# Fitting an antibody to a DUF3783 protein

The surface this antibody covers runs from a strand flanked by helices, through a short proline-bearing loop, to a helical face with several acidic side chains. It belongs to a DUF3783 domain-containing protein from Thermococcaceae. All structures and binding effects here are computed, and none is measured.

Target: MGKILLIGFSREEYKELKQLLKHELVCVPEYCKDWTVGSIVERKNLEGRCDWHLRKFIIMHNLTNEEIKNVIKLVKPRFKDVIFATTTPTSLTWRLEDLLQELIREDEYFKRRRFAKGPFLDIKF

Starting Fv: VH: QVQLVQSGAEVKKPGASVKVSCKASGYTFTNNLMNWMRQAPGQGLEWMGWIILDQAKPTYADKFQGRVTFTLDTSISTAYMELSRLRSDDTAVYYCARFVKDPKTLEFTSIWGQGTLVTVSS VL: DVVMTQSPLSLPVTLGQPASISCRSSQSFDLLNGKQELHWYLQKPGQSPQLLIYEISNRASGVPDRFSGSGSGTDFTLKISRVEAEDVGVYYCMQMLYSGATFGQGTKLEIK

The predicted pose of the binder on its target:
Amino acid sequence: MGKILLIGFSREEYKELKQLLKHELVCVPEYCKDWTVGSIVERKNLEGRCDWHLRKFIIMHNLTNEEIKNVIKLVKPRFKDVIFATTTPTSLTWRLEDLLQELIREDEYFKRRRFAKGPFLDIKF
Amino acid sequence: QVQLVQSGAEVKKPGASVKVSCKASGYTFTNNLMNWMRQAPGQGLEWMGWIILDQAKPTYADKFQGRVTFTLDTSISTAYMELSRLRSDDTAVYYCARFVKDPKTLEFTSIWGQGTLVTVSS
Amino acid sequence: DVVMTQSPLSLPVTLGQPASISCRSSQSFDLLNGKQELHWYLQKPGQSPQLLIYEISNRASGVPDRFSGSGSGTDFTLKISRVEAEDVGVYYCMQMLYSGATFGQGTKLEIK
């Protein structure tokens, strides 16, 4: 069954996402930082706040390509600077904090490439 | 150095069960995927399933669901595959393989056992 | 269920010539991050499979640079720029998803 892991969202933002999305939403609390991603997606009673990170993450587990596209389409206009990702067989074995660090690194890499190629080639912001 | 050493060849009758062991050495027995594959004589590779070592949670290919069981004994760094209600078309070489993607280097590696021949004959 | 289809299934090649092996998935996997777990293995006669290419295009440690991988969506290709005698064996593509894995049927490469 498909799940969506949320990190970096306030309680009000979580409520908004619950009305916007049909999938099971999991607000991942900070004590899960050392858990493997696989353990987090299998846990039935995960409770707590997920607003402990400055960045916003939406990590999709077991969604179809159509569902993934739809989630991005619905969320991106309402929440700026969200990092979207899916789980993979290997990322399920990683600790959550290792996955988040890699996602941040990838996001920063792609932002720099857009800056270098866009109208900001001569201006860095 | 990482190695996977499997138990020896087995000859079984139809209807029996077989349990193949896969002992790991040279690494910490955690945080990876232990895969099980088989290869019938002259045939291609067939994925049977995997177990995530940290959670001891198996995933079985649909074809084997209900006949195969993956288990772990972490105290001796050993994974097991048990296949029940054997048929002659279960004759194959059975492999264990460790799949790991390092979160720091992003390198993917796979280490395969030497294979275990299971012959099922009446 | 994902089906991985390889072509050709038999590939006789003259020594020193290029070779190309195709792998097609029944489903597209080219979303987000560009991180598709599509791998290529070589099984030499009498041996366990060895990893050649991981995640479409990355050579595994110790794999010569005459091997390259490419592709996206449903279509993936393994190329050997100049076939050597040690390249004989069966080549498999393998797709990994969170829900499991699938091998292609294999491509047997032989020296003509």
């Amino acid at each position: 069954m498909g799940k969506i892991l949320l990190i970096g969202f306030s309680r009000e933002e979580y409520k908004e996402l619950k009305q916007l999305l049909k999938h099971e939403l999991v607000c991942v609390p900070e004590y899960c930082k050392d858990w493997t991603v696989g353990s987090i997606v299998e846990r039935k009673n995960l409770e707590g706040r997920c607003d402990w990170h400055l960045r916003k993450f939406i990590i999709m587990h077991n969604l179809t390509n159509e569902e993934i596209k739809n989630v991005i389409k619905l969320v991106k206009p309402r929440f700026k600077d969200v990092i979207f990702a899916t789980t993979t067989p290997t990322s399920l074995t990683w600790r959550l904090e290792d996955l988040l660090q890699e996602l941040i690194r990838e996001d920063e890499y792609f932002k720099r490439r857009r800056f270098a190629k866009g109208p900001f080639l001569d201006i860095k912001f | 150095q990482v190695q996977l050493v499997q138990s020896g060849a087995e000859v079984k009758k139809p209807g029996a069960s077989v349990k193949v062991s896969c002992k790991a050495s040279g690494y910490t027995f955690t945080n990876n995927l232990m895969n099980w594959m088989r290869q019938a004589p002259g045939q291609g590779l067939e994925w049977m399933g995997w177990i995530i070592l940290d959670q001891a949670k198996p995933t079985y290919a649909d074809k084997f669901q209900g006949r195969v069981t993956f288990t772990l004994d972490t105290s001796i760094s050993t994974a097991y595959m048990e296949l029940s209600r054997l048929r002659s078309d279960d004759t194959a070489v059975y492999y264990c393989a460790r799949f790991v993607k390092d979160p720091k280097t992003l390198e993917f590696t796979s280490i395969w056992g030497q294979g275990t021949l299971v012959t099922v004959s009446s | 269920d994902v089906v991985m289809t390889q072509s050709p299934l038999s590939l006789p090649v003259t020594l020193g010539q290029p070779a190309s092996i195709s792998c097609r998935s029944s489903q597209s996997f080219d979303l987000l991050n560009g991180k598709q777990e599509l791998h290529w293995y070589l099984q030499k006669p009498g041996q366990s499979p060895q990893l050649l290419i991981y995640e479409i295009s990355n050579r595994a440690s110790g794999v010569p640079d005459r091997f390259s991988g490419s592709g996206s969506g449903t279509d993936f290709t393994l190329k050997i720029s100049r076939v050597e005698a040690e390249d004989v064996g069966v080549y498999y593509c393998m797709q990994m998803l969170y829900s499991g894995a699938t091998f292609g049927q294999g491509t047997k490469l032989e020296i003509k």

Antibody residues are marked HC (heavy chain) or LC (light chain) and numbered sequentially along each chain; unmarked residues are the target's. Each round is compared with the parent, the best design so far.

## The light chain beside Asn65

Does LC p.Ser28Gln/p.Asn33Met/p.Met96Trp make a stronger binder, a weaker one, or no change? A weaker one, by prediction. LC Gln28 gains a backbone hydrogen bond with Asn65, LC Met33 settles against Ile83, Glu106, Asp107 and Phe110, and LC Trp96 keeps the Pro89 contact. But the antibody shifts, losing packing elsewhere at Thr36, Pro89 and Thr90, which may outweigh the gains.

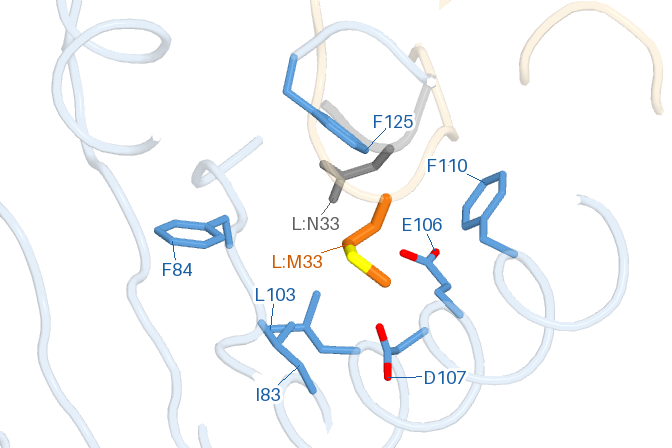
LC p.Asn33Met, old side chain gray and new orange, with target residues including Ile83, Glu106 and Phe110 in blue. In every panel, a dashed line is a polar contact in that particular model; the discussion ignores those that don't recur across predictions.

Does LC p.Leu31Gln improve binding, or is it a liability? It's a predicted liability. Leucine only grazes Asn65, Ile68 and Lys69, whereas glutamine hydrogen-bonds to Asn65. In this setting, the bond may not repay the cost of stripping water from the amide.

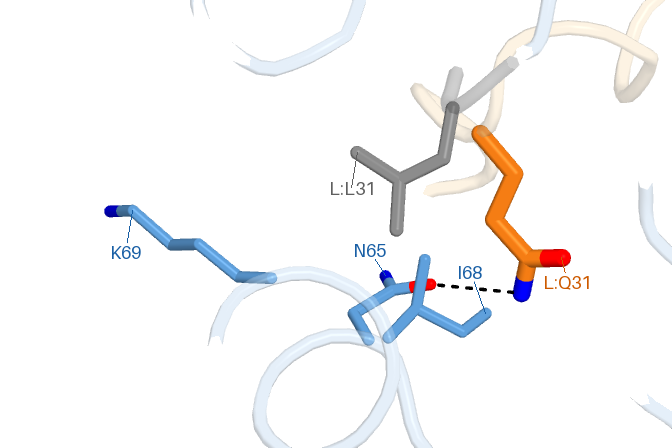
LC p.Leu31Gln with target Asn65, Ile68 and Lys69.

## The heavy chain over Pro89 and Thr90

Does HC p.Leu33Met help, hurt, or come out neutral? It is modelled as neutral, so the parent stays. Leucine rests against Pro89 and Thr93, while methionine keeps only Pro89. A flexible hydrophobic side chain on the proline ring seems sufficient.

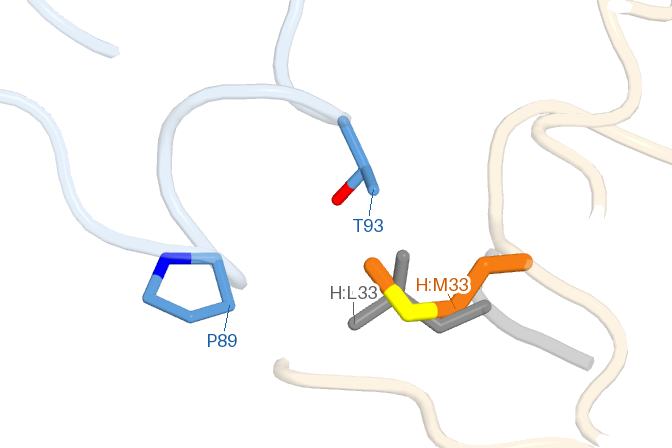
HC p.Leu33Met with target Pro89 and Thr93.

What does HC p.Phe108Trp do to complex formation? It is predicted to disfavour it. Either ring meets Thr90, but with tryptophan the antibody moves, and other residues lose packing on Gly38, Pro89 and Trp94. The larger indole probably needs more room than this spot offers.

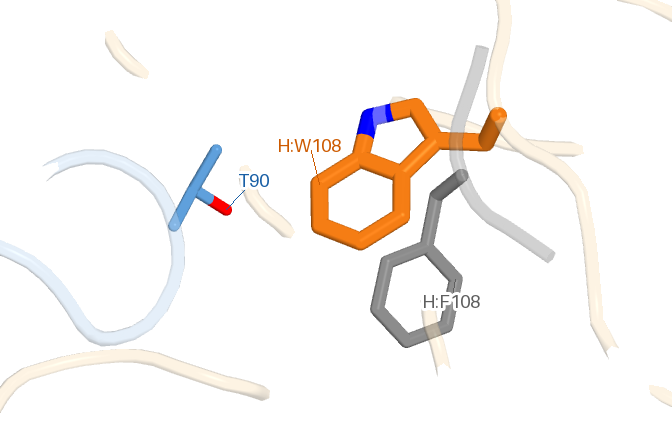
HC p.Phe108Trp with target Thr90.

## The helices at Ile68 and Ser39

Does LC p.Asp30Ile improve complementarity with the target? Yes, predicted binding improves, and this becomes the parent. Aspartate has no lasting contact, while isoleucine nestles against Asn65, Ile68, Lys69 and Phe125 and makes a backbone hydrogen bond with Asn65. Nearby, LC Leu32 and LC Asn33 gain hydrogen bonds to Thr86, suggesting that a hydrophobic anchor seats the whole loop.

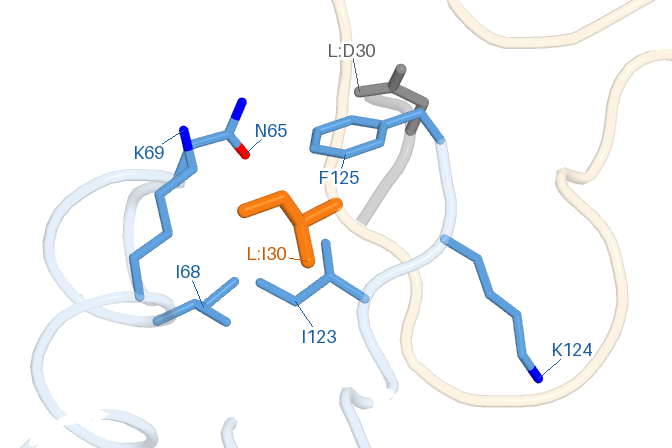
LC p.Asp30Ile with target Asn65, Ile68, Lys69 and Phe125.

Is binding preserved, improved, or reduced following HC p.Asp54Asn? Preserved, the model says, and the parent keeps aspartate. Packing and a hydrogen bond at Thr36 give way to a backbone hydrogen bond with Ser39, apparently an even trade.

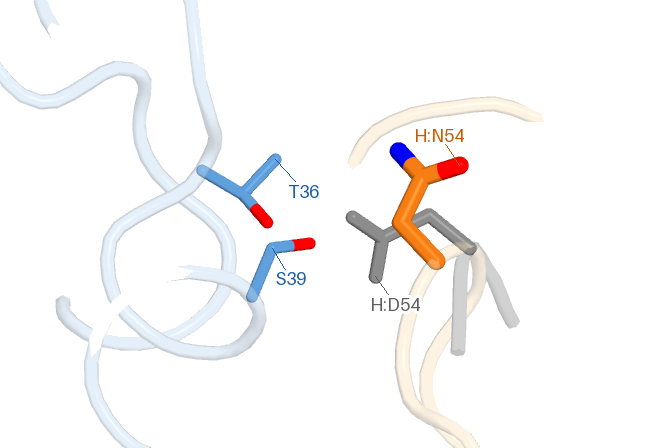
HC p.Asp54Asn with target Thr36 and Ser39.

Where does HC p.Asn32Gly/p.Gln55Ile with LC p.Leu31Gln belong: stronger binder, weaker binder, or no change? It is a stronger predicted binder, and all three substitutions carry forward. HC Ile55 covers Gly38 and Ser39 where glutamine covers just Gly38, and HC position 32 still only brushes Thr93. LC Gln31 turns a glancing contact with Thr88 into packing, and LC Glu37 gains a hydrogen bond to the Thr90 backbone.

LC Gln31 now faces different neighbours than when tried alone, so it may suit this setting or simply be carried by its companions.

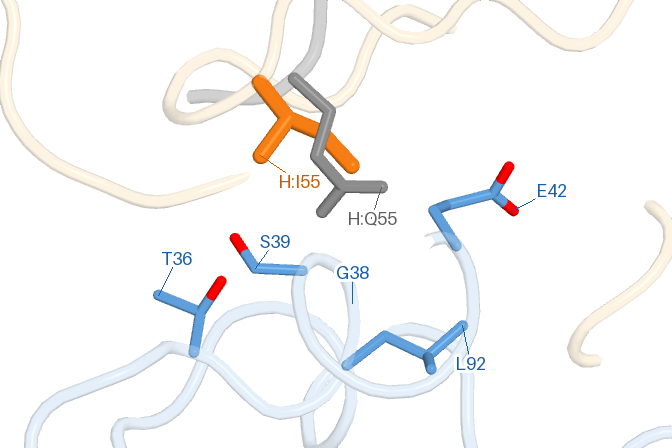
HC p.Gln55Ile with target Gly38, Ser39 and nearby residues.

## The Pro89 loop and neighbouring Trp94

Is LC p.Tyr98Val an improvement or a liability? It improves predicted binding and joins the parent. Tyrosine touches and hydrogen-bonds to Asn62. Valine gives up that bond but lies against Asn62, Thr87, Thr88, Pro89 and Leu92. Its compact, branched shape likely fits closer to the central loop.

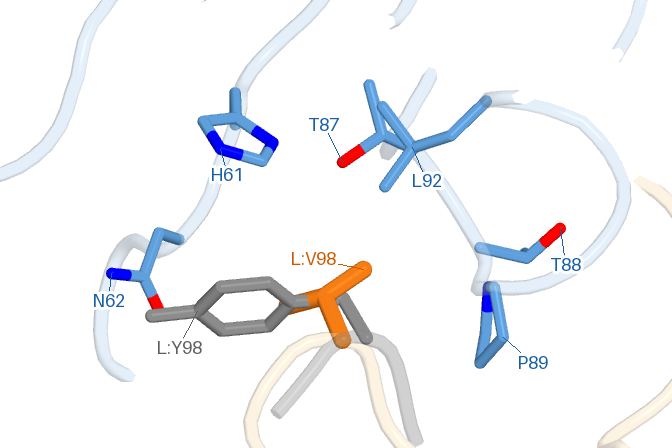
LC p.Tyr98Val with target Asn62, Thr87, Thr88, Pro89 and Leu92.

How would you rate HC p.Phe108Ser with LC p.Ile30His/p.Val98Phe: helps, hurts, or neutral? It hurts predicted binding badly. HC Ser108 lets go of Thr90, and LC His30 abandons Asn65, Ile68 and Lys69. LC Phe98 touches His61, Asn62 and Leu92 but loses Thr87 through Pro89. With several hydrophobic contacts disrupted together, no single substitution can take the blame.

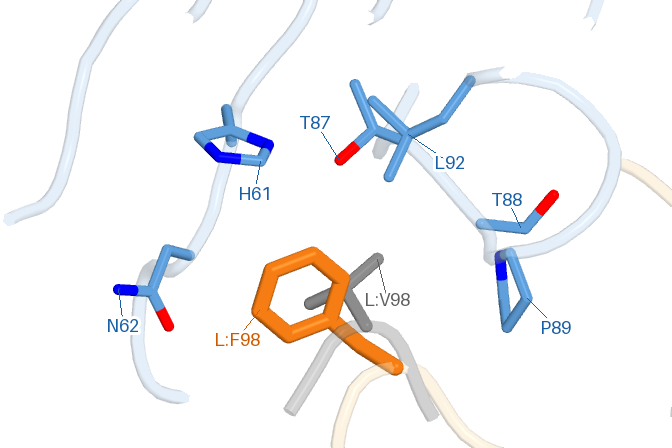
LC p.Val98Phe with target His61, Asn62, Pro89 and Leu92.

How does complex formation respond to HC p.Pro103Gln? It is predicted to be essentially unaffected, and proline stays. Both residues lean on Trp94 and Asp98, so proline's rigid ring appears dispensable.

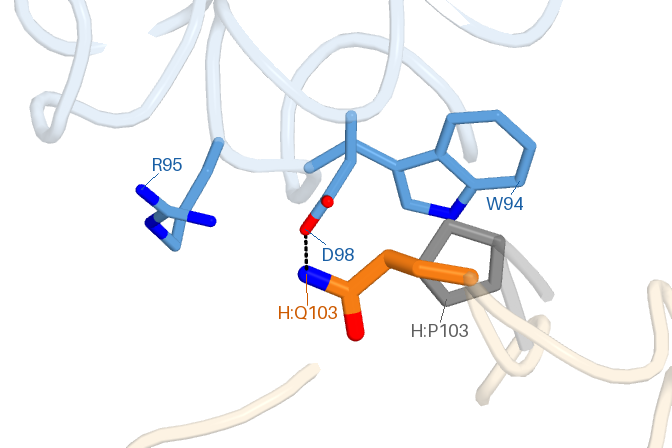
HC p.Pro103Gln with target Trp94, Arg95 and Asp98.

Does LC p.Met96Phe make the interface more complementary? No, modelled binding worsens. Phenylalanine adds Thr90 to methionine's Pro89 contact, and LC Asn33 picks up Glu106, but LC Ile30 loses its hold on Asn65 and Ile68. A rigid ring here may lever that anchor away.

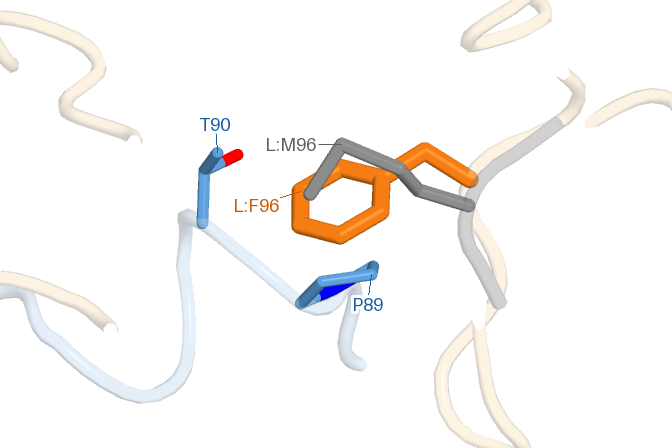
LC p.Met96Phe with target Pro89 and Thr90.

## Between the Thr36 edge and the Phe84 strand

With the current parent, is binding preserved, improved, or reduced by HC p.Asp54Asn? Predicted binding is preserved, and aspartate again stays. This time both side chains touch and hydrogen-bond to Thr36, suggesting that the negative charge matters little.

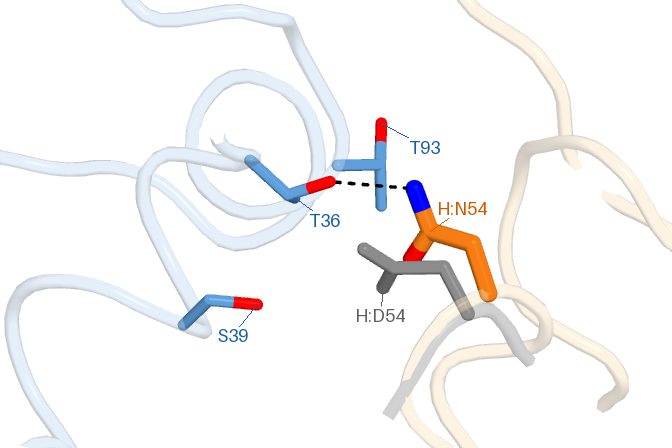
HC p.Asp54Asn with target Thr36, Ser39 and Thr93.

Stronger, weaker, or unchanged: which describes HC p.Leu33Tyr/p.Pro103Leu with LC p.Glu37Arg? A far weaker binder is predicted. In the parent, HC Leu33 meets Pro89 and Thr93, HC Pro103 meets Trp94 and Asp98, and LC Glu37 hydrogen-bonds to Thr88 and Thr90. The variant cannot be placed reliably, so its contacts offer no explanation. Replacing a hydrogen-bond acceptor with long, positive arginine is one plausible cause.

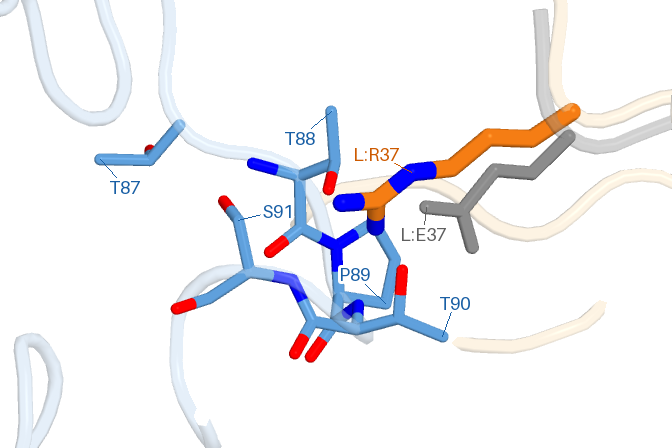
LC p.Glu37Arg, laid onto the parent's pose, with target Thr87 through Ser91.

Does HC p.Leu33Trp/p.Trp50Ile with LC p.Leu32Phe improve binding, or is it a liability? It's a severe liability in the model. HC Trp33 trades Pro89 for Leu92, and HC Ile50 also loses Pro89. LC Phe32 keeps Ile72 and Phe84 but drops Ile68, Ala85 and Thr86, including the backbone hydrogen bond. Uncovering the proline and loosening the strand contact could both contribute.

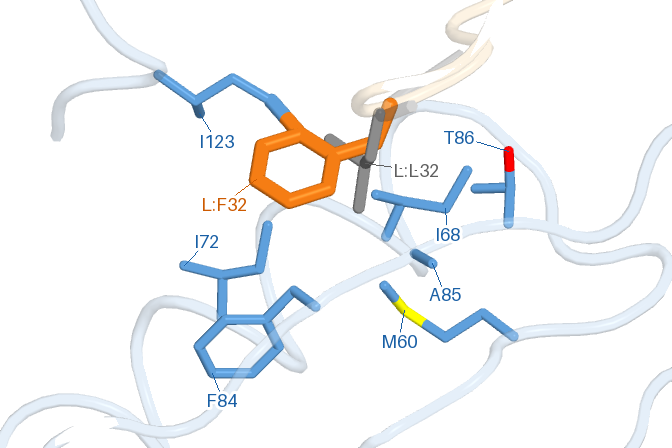
LC p.Leu32Phe with target Ile68, Ile72 and Phe84 through Thr86.

Is HC p.Ile55Leu helpful, harmful, or neutral? Neutral, as computed, so isoleucine remains. Both isomers cover Gly38 and Ser39, a patch that seems indifferent to where the side chain branches.

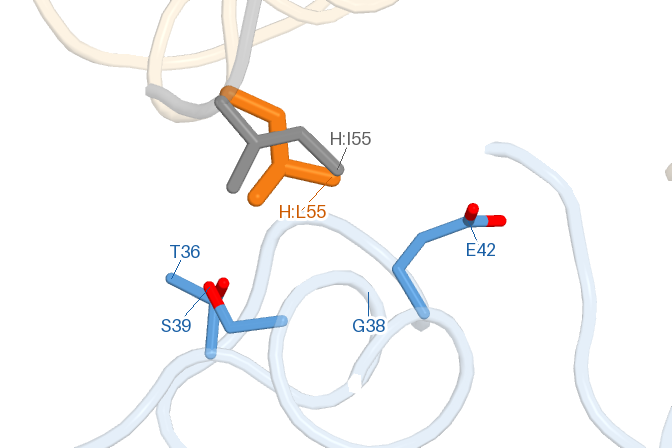
HC p.Ile55Leu with target Thr36, Gly38, Ser39 and Glu42.

What would you predict for complex formation with HC p.Ile55Leu/p.Lys101Asn and LC p.Leu97Val? It is expected to be disfavoured. HC Leu55 exchanges Gly38 for Glu42, and LC position 97 still just skims Pro89. HC Asn101 keeps Thr90 and the backbone bond with Trp94 but loses lysine's packing against that tryptophan. Elsewhere, contacts with Asn65, Pro89 and Thr90 are lost, while LC Asn33 gains Glu106. Since HC p.Ile55Leu alone is neutral, the other substitutions or the combination are likelier causes.

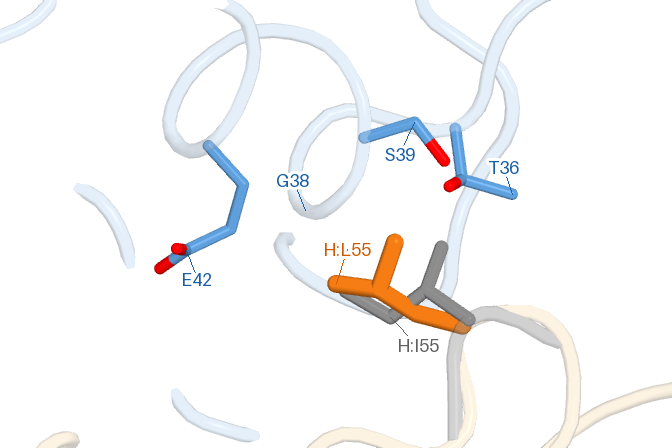
HC p.Ile55Leu in the combined variant, with target Gly38, Ser39 and Glu42.

## The whole interface

The best design carries HC p.Asn32Gly/p.Gln55Ile and LC p.Asp30Ile/p.Leu31Gln/p.Tyr98Val. It is predicted to bind far better than the start, with a confidently modelled interface.

Best design: VH: QVQLVQSGAEVKKPGASVKVSCKASGYTFTNGLMNWMRQAPGQGLEWMGWIILDIAKPTYADKFQGRVTFTLDTSISTAYMELSRLRSDDTAVYYCARFVKDPKTLEFTSIWGQGTLVTVSS VL: DVVMTQSPLSLPVTLGQPASISCRSSQSFIQLNGKQELHWYLQKPGQSPQLLIYEISNRASGVPDRFSGSGSGTDFTLKISRVEAEDVGVYYCMQMLVSGATFGQGTKLEIK

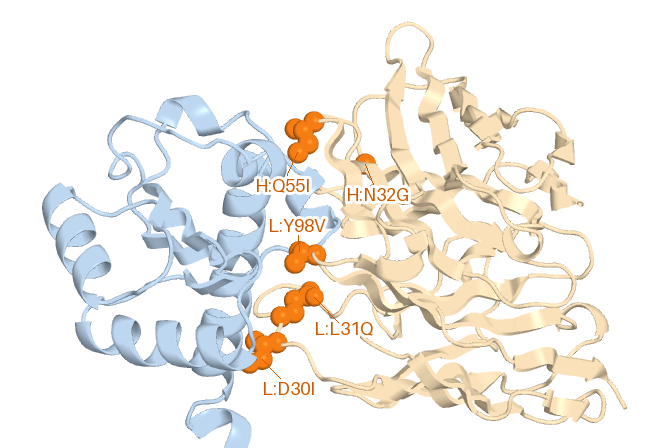
The whole complex, target pale blue and antibody pale orange, with side chains that differ from the start as orange spheres.

What does this target want? The predictions favour a hydrophobic collar around Pro89, made of HC Leu33, HC Trp50, LC Met96 and a compact LC Val98, with HC Phe108 on Thr90. They also favour aliphatic side chains along the neighbouring helix and strand: LC Ile30 against Ile68, and LC Leu32 against Phe84 through Thr86. LC Ile30 and LC Val98 have the clearest support, since each improves predicted binding alone.

Polar partners complete the modelled site. LC Glu37 hydrogen-bonds to Thr88 and Thr90, HC Lys101 lies along Trp94, and HC Lys57 and HC Lys104, neither varied here, form salt bridges with Glu42 and Asp98 respectively.

The predictions tolerate conservative substitutions at HC positions 33, 54 and 55, and glutamine at HC position 103. They argue against tryptophan at HC position 108 and aromatic rings at LC position 96, where extra bulk seems to cost contacts elsewhere.